Minibinder variants against Helicobacter suis beta-lactamase

Target, beta-lactamase from Helicobacter suis (possibly a single domain): MLKNIWCVVLVGVLCLGQAKGKGGVYYSMAQKAYQNKDYQKALEYYKKAASMGNVRAYFNLGIMYGNGEGVAQDTDKAIKYFEKACDLGDVDGCEAIK

Starting minibinder: MSKAEKEKRERDKKEIIRLKAFLFFLLQQLAQQPEPSEEEKRRATRKFKRELKEIEKNPDPEQTVKDLRKLIAKLQRYMAEVAAAAAAQ

All structures and outcomes here are computed predictions, untested by experiment.

1. Think of p.Lys20Glu with p.Lys49Glu as a large downgrade to predicted binding. In the starting binder, Lys20 on helix 1 hydrogen-bonds to the backbone of target Glu95 and Lys98, while Lys49 on helix 2 forms a salt bridge with target Asp92. The variant cannot be placed reliably. The new carboxylates probably repel this acidic patch, though their effects cannot be separated. The starting design remains the template, the best design so far and the basis for the next variant.

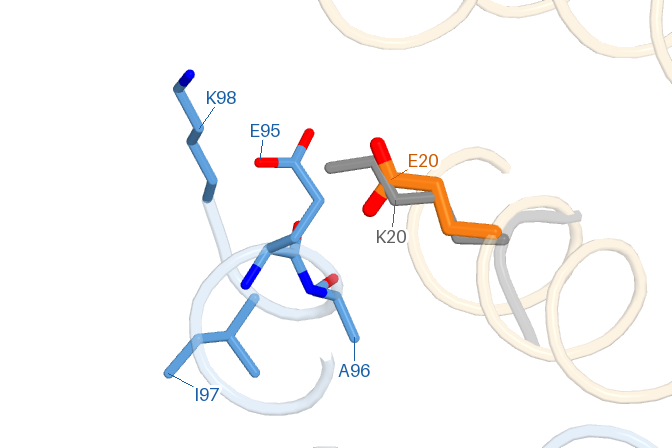
Binder p.Lys20Glu, overlaid on the template's pose, with the old side chain in gray, the new one in orange and target Glu95, Ala96, Ile97 and Lys98 in blue. Each close-up shows one of several predicted models, with close polar atoms joined by dashes; some don't hold up in repeat predictions, and the text doesn't count them.

2. Once p.Glu56Pro is introduced, the design is predicted to bind more tightly. Binder Glu56 on helix 2 lies close to target Glu95, whereas proline makes no lasting contact. Relief of charge repulsion in this pose may explain the gain, along with new packing of binder Lys49 on target Asp92 and binder Lys57 on target Lys98. This variant becomes the template.

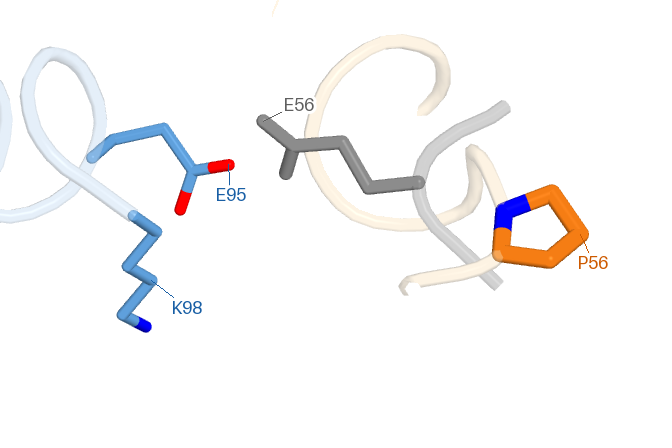
Binder p.Glu56Pro beside target Glu95 and Lys98.

3. Here p.Leu52Ser sharply lowers predicted binding. Binder Leu52 on helix 2 rests against target Glu95, a contact that serine does not maintain. The binder shifts, and its Lys49 stops packing against target Asp92. A small polar side chain probably lacks the bulk to hold this helix in position.

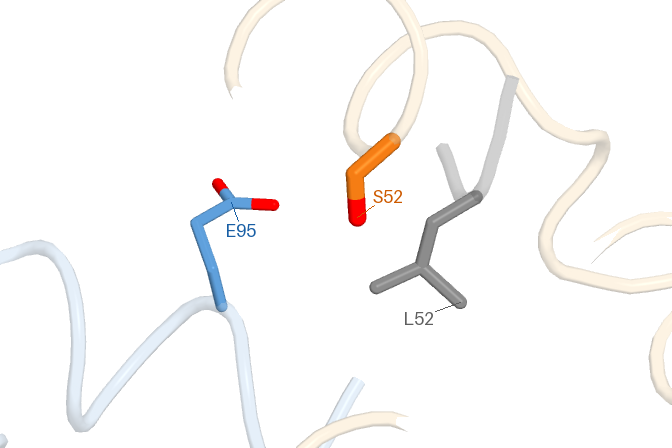
Binder p.Leu52Ser beside target Glu95.

4. The substitution p.Lys14Gln leaves the design a weaker binder in the prediction. On binder helix 1, glutamine still touches target Thr75 but loses the lysine's salt bridge to target Asp76, suggesting that the positive charge matters. Binder Ile17 also loses contact with target Phe82.

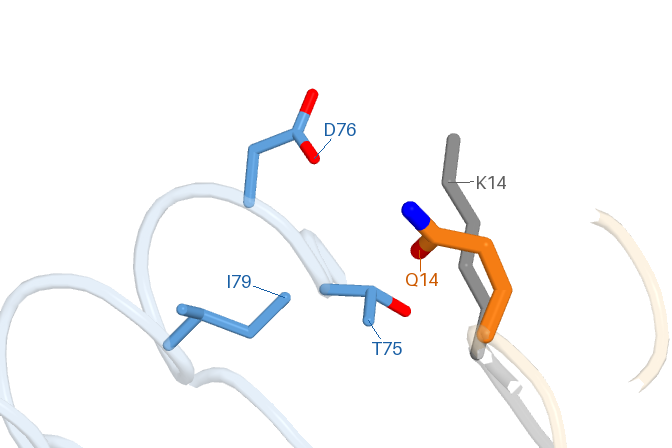
Binder p.Lys14Gln with target Thr75, Asp76 and Ile79.

5. For predicted binding to the target, p.Lys20Ile with p.Phe22Leu is detrimental. On binder helix 1, Leu22 preserves a backbone hydrogen bond to target Asn67, and Ile20 still touches target Ala96. Isoleucine, however, has no amino group to bond with the backbone of target Glu95 and Lys98. That loss is a plausible cause, although neither substitution is tested alone.

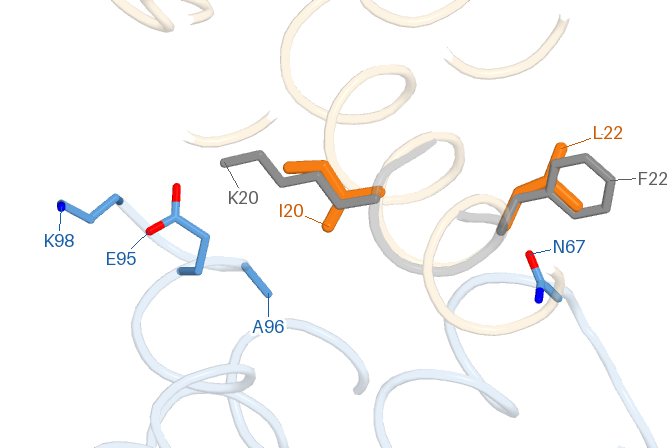
Binder p.Lys20Ile and p.Phe22Leu with target Asn67, Glu95, Ala96 and Lys98.

6. Think of p.Asp12Asn as an upgrade to modelled binding. It removes a negative charge from binder helix 1, but neither side chain consistently touches the target, and binder Lys57 loses its packing against target Lys98. The contacts do not explain the gain. The template now carries Asn12 and Pro56.

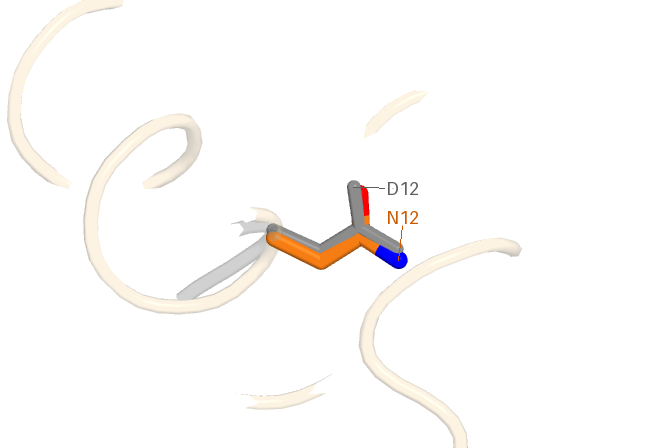
Binder p.Asp12Asn, with no target residue near enough to draw.

7. Once p.Leu52Ala is introduced, the design is expected to bind more weakly. Alanine gives up the leucine's contact with target Glu95, and new packing elsewhere, including binder Lys53 against that glutamate, apparently does not compensate. As with serine, the side chain seems too short.

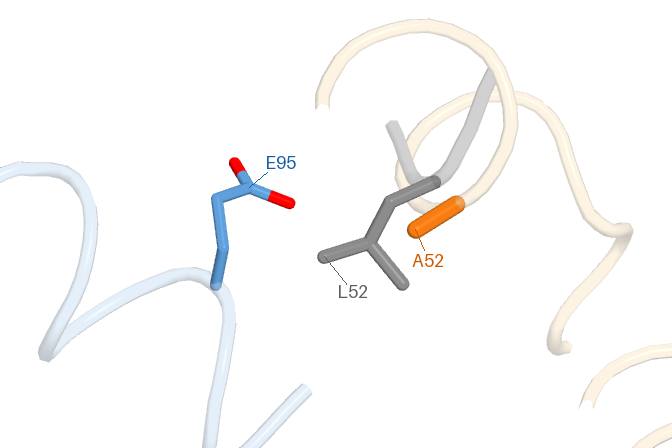
Binder p.Leu52Ala beside target Glu95.

8. Here p.Gln29Lys with p.Lys49Ala lowers computed binding. Binder position 29 on helix 1 has no stable target partner before or after, while Ala49 loses the salt bridge to target Asp92. The missing charge pair is the likelier cause, though this variant does not isolate it.

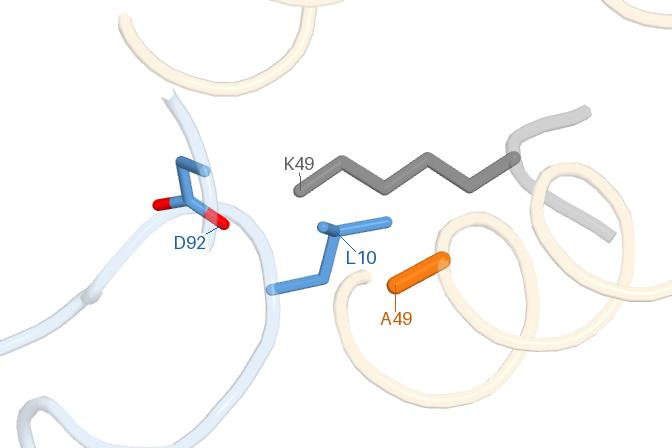
Binder p.Lys49Ala with target Leu10 and Asp92.

9. Combining p.Arg18Phe and p.Pro56Glu leaves the design a stronger binder in the model. Binder Arg18 on helix 1 touches target Gln73 and hydrogen-bonds to target Thr75. Phenylalanine instead lies against target Ile63, Gly66, Asn67 and Phe82, where the glycine's lack of a side chain probably makes room for a flat ring. The pose changes, and binder Ile17 trades target Thr75 and Phe82 for Ala96 and Ile97. The restored binder Glu56 has no persistent target contact in this pose. The ring is the likelier source of the gain, but the substitutions arrive together, and both enter the template.

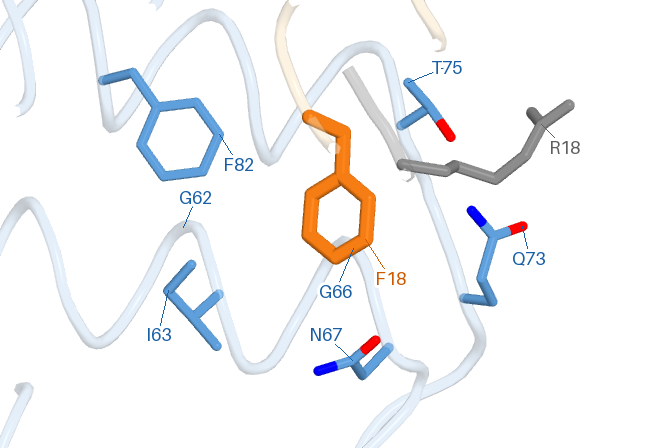
Binder p.Arg18Phe with target Ile63, Gly66, Asn67, Gln73, Thr75 and Phe82.

10. For predicted binding, p.Phe18Leu is roughly neutral. Leucine keeps the contact with target Gly66 and picks up Thr75, but no longer packs against target Ile63, Asn67 or Phe82. Renewed contacts of binder Lys14 with target Thr75 and binder Ile17 with target Phe82 may offset the loss. The template retains Phe18.

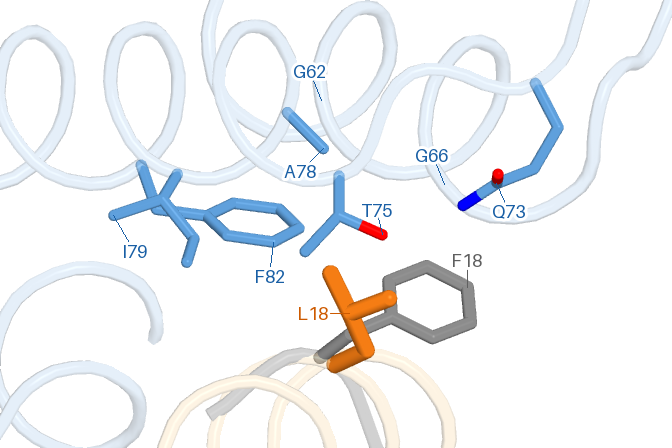
Binder p.Phe18Leu with target Gly62, Gly66, Thr75, Ile79 and Phe82.

11. Think of p.Gln32Thr as a neutral substitution for modelled binding. Binder Gln32 on helix 1 hydrogen-bonds to target Gln31, and the shorter threonine loses that link. The bond seems to add little, perhaps because water can replace it. The template is unchanged.

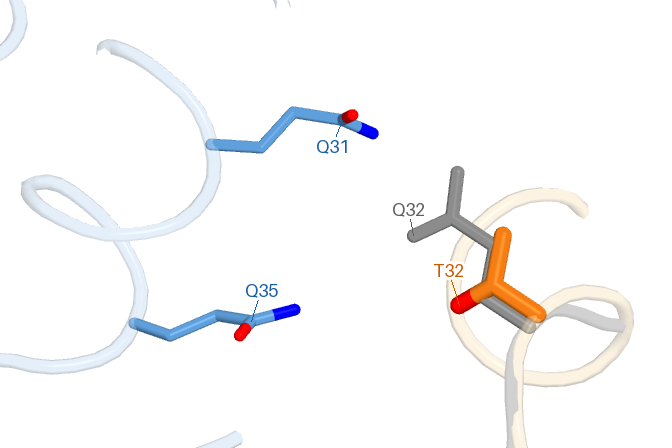
Binder p.Gln32Thr beside target Gln31 and Gln35.

12. Once p.Ala21Arg is introduced, predicted binding becomes far weaker. Binder Ala21 on helix 1 sits against target Phe59 and Phe82. Arginine keeps those contacts and adds salt bridges to target Asp92 and Glu95. However, binder Lys20 loses its hold on target Glu95 and Ala96, and binder Phe24 leaves target Asp92. The long side chain probably crowds its neighbours, at a cost the salt bridges cannot repay.

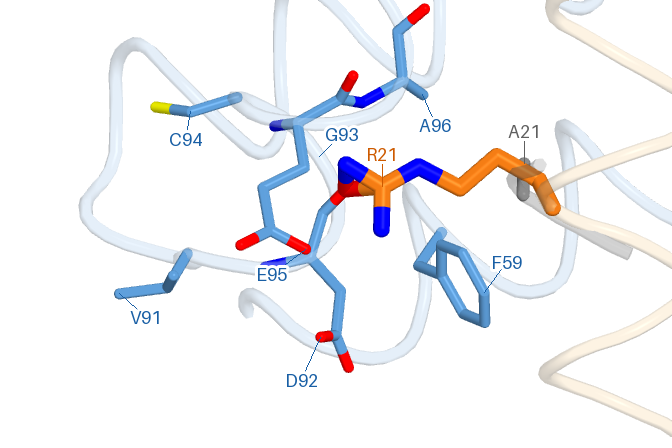
Binder p.Ala21Arg with target Phe59, Asp92, Glu95 and Ala96.

13. Here p.Phe18Met with p.Phe25Met lowers predicted binding. On binder helix 1, Met18 keeps target Gly66 and Phe82 as partners but loses Ile63 and Asn67, while Met25 keeps target Ile63 but loses Tyr34 and Asn60. Flexible chains seem to cover this surface less well than rings. Since leucine is tolerated at binder position 18, position 25 may matter more, but that remains an inference.

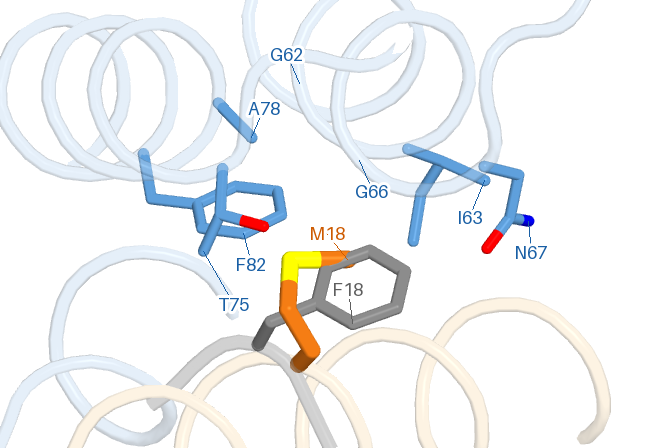
Binder p.Phe18Met with target Ile63, Gly66, Asn67 and Phe82.

14. Pairing p.Ile17Phe with p.Phe25Leu leaves the design a much weaker binder in the prediction. In the template, binder Ile17 fits against target Ile79, Ala96 and Ile97, and binder Phe25 covers target Tyr34, Asn60 and Ile63. The variant has no dependable bound arrangement, so its contacts are unknown. Excess bulk at binder position 17, loss of the ring at 25, or both could be responsible.

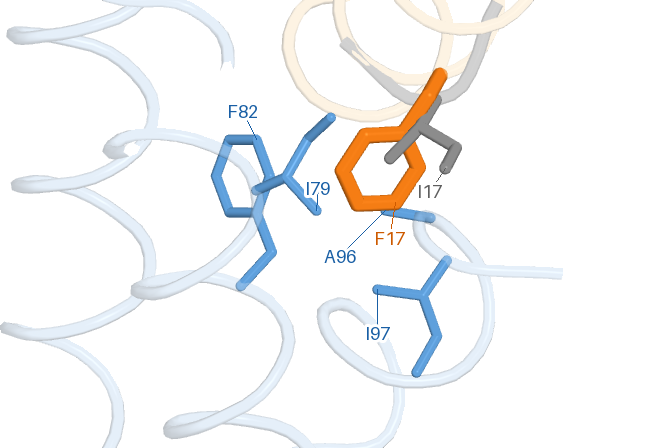
Binder p.Ile17Phe with target Ile79, Phe82, Ala96 and Ile97.

15. For computed binding, p.Ala21Ile with p.Phe24Val is highly detrimental. No convincing placement on the target emerges. Branched isoleucine may not fit where alanine meets target Phe59 and Phe82, and valine is probably too small to replace the binder's Phe24 ring across target Asp92, Glu95 and Ala96. Either change could account for the drop.

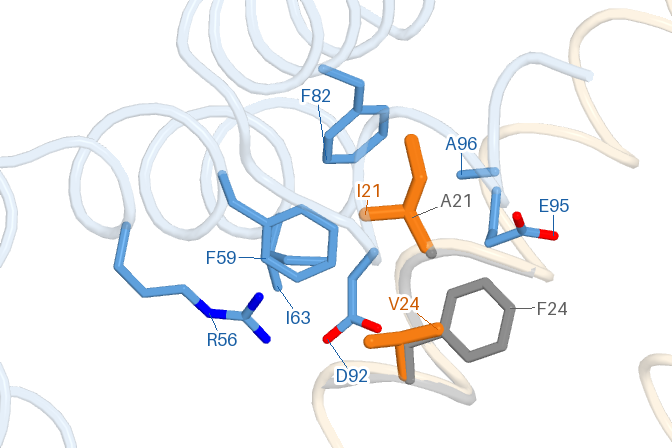
Binder p.Ala21Ile and p.Phe24Val, overlaid on the template's pose, with target Phe59, Phe82, Asp92, Glu95 and Ala96.

16. Think of p.Ala21Leu with p.Phe22Met as a large downgrade to expected binding. Binder Met22 touches target Ile63 as the phenylalanine does. Binder Leu21 reaches beyond target Phe59 and Phe82 to Gly93, Ala96 and Ile97, but the binder moves: its Phe18 leaves target Asn67, and its Lys20 and Phe24 lose their links to target Glu95. Methionine may contribute, yet every variant that enlarges binder position 21 fares far worse, which suggests limited room there.

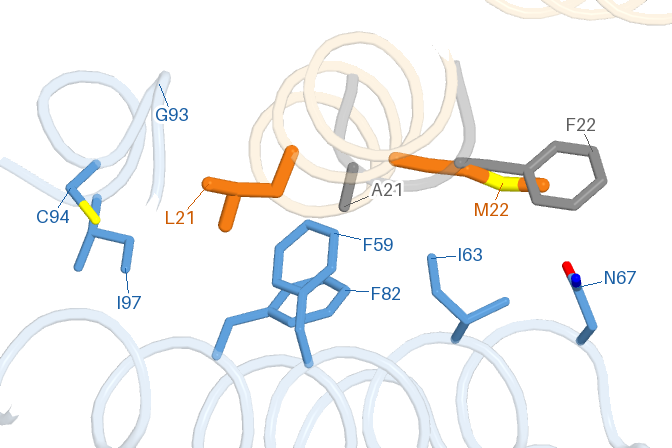
Binder p.Ala21Leu and p.Phe22Met with target Phe59, Ile63, Phe82, Gly93 and Ile97.

17. Once p.Lys13Leu and p.Phe22Tyr are introduced, predicted binding is neither appreciably tighter nor weaker. Binder position 13 on helix 1 has no regular target contact with either side chain. Binder Tyr22 preserves the ring and its contact with target Ile63, so the added hydroxyl appears tolerated. The template stays as it is.

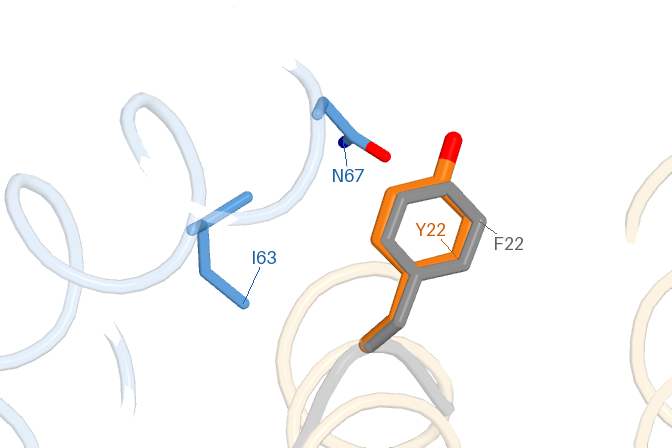
Binder p.Phe22Tyr beside target Ile63 and Asn67.

The best design overall is variant 9: MSKAEKEKRERNKKEIIFLKAFLFFLLQQLAQQPEPSEEEKRRATRKFKRELKEIEKNPDPEQTVKDLRKLIAKLQRYMAEVAAAAAAQ

It differs from the start by p.Asp12Asn and p.Arg18Phe, with position 56 back to glutamate. It is predicted to bind far better than the starting design, through a confidently modelled interface.

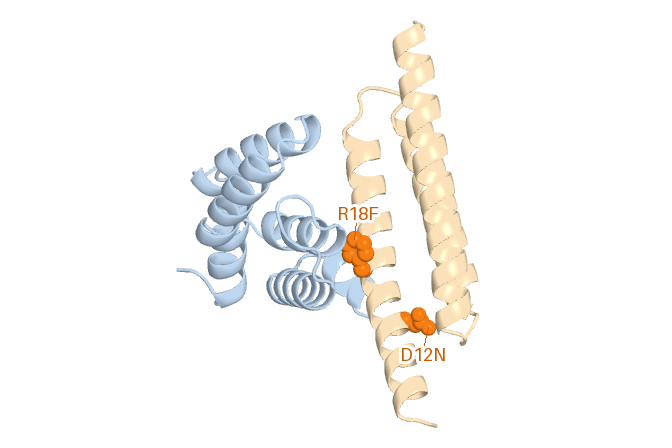
The final complex, with the target in pale blue, the binder in pale orange and the side chains changed by p.Asp12Asn and p.Arg18Phe as orange spheres.

Against this target, the predictions favor a hydrophobic face on binder helix 1 built around a small Ala21, which meets target Phe59 and Phe82. Around it, the binder does best with aliphatic Ile17, phenylalanine or leucine at 18 over target Gly66, phenylalanine or tyrosine at 22, and rings at 24 and 25. The evidence for positions 17, 22, 24 and 25 comes only from paired substitutions.

The predictions also favor binder lysines at 14, 20 and 49, suited respectively to target Asp76, the Glu95 backbone and Asp92. Asparagine is preferred to aspartate at binder position 12, while 13 and 32 tolerate the changes tried. The changes to avoid in the binder are enlarging Ala21, neutralizing or reversing those lysines, and shortening Leu52, even though helix 1 carries the final interface.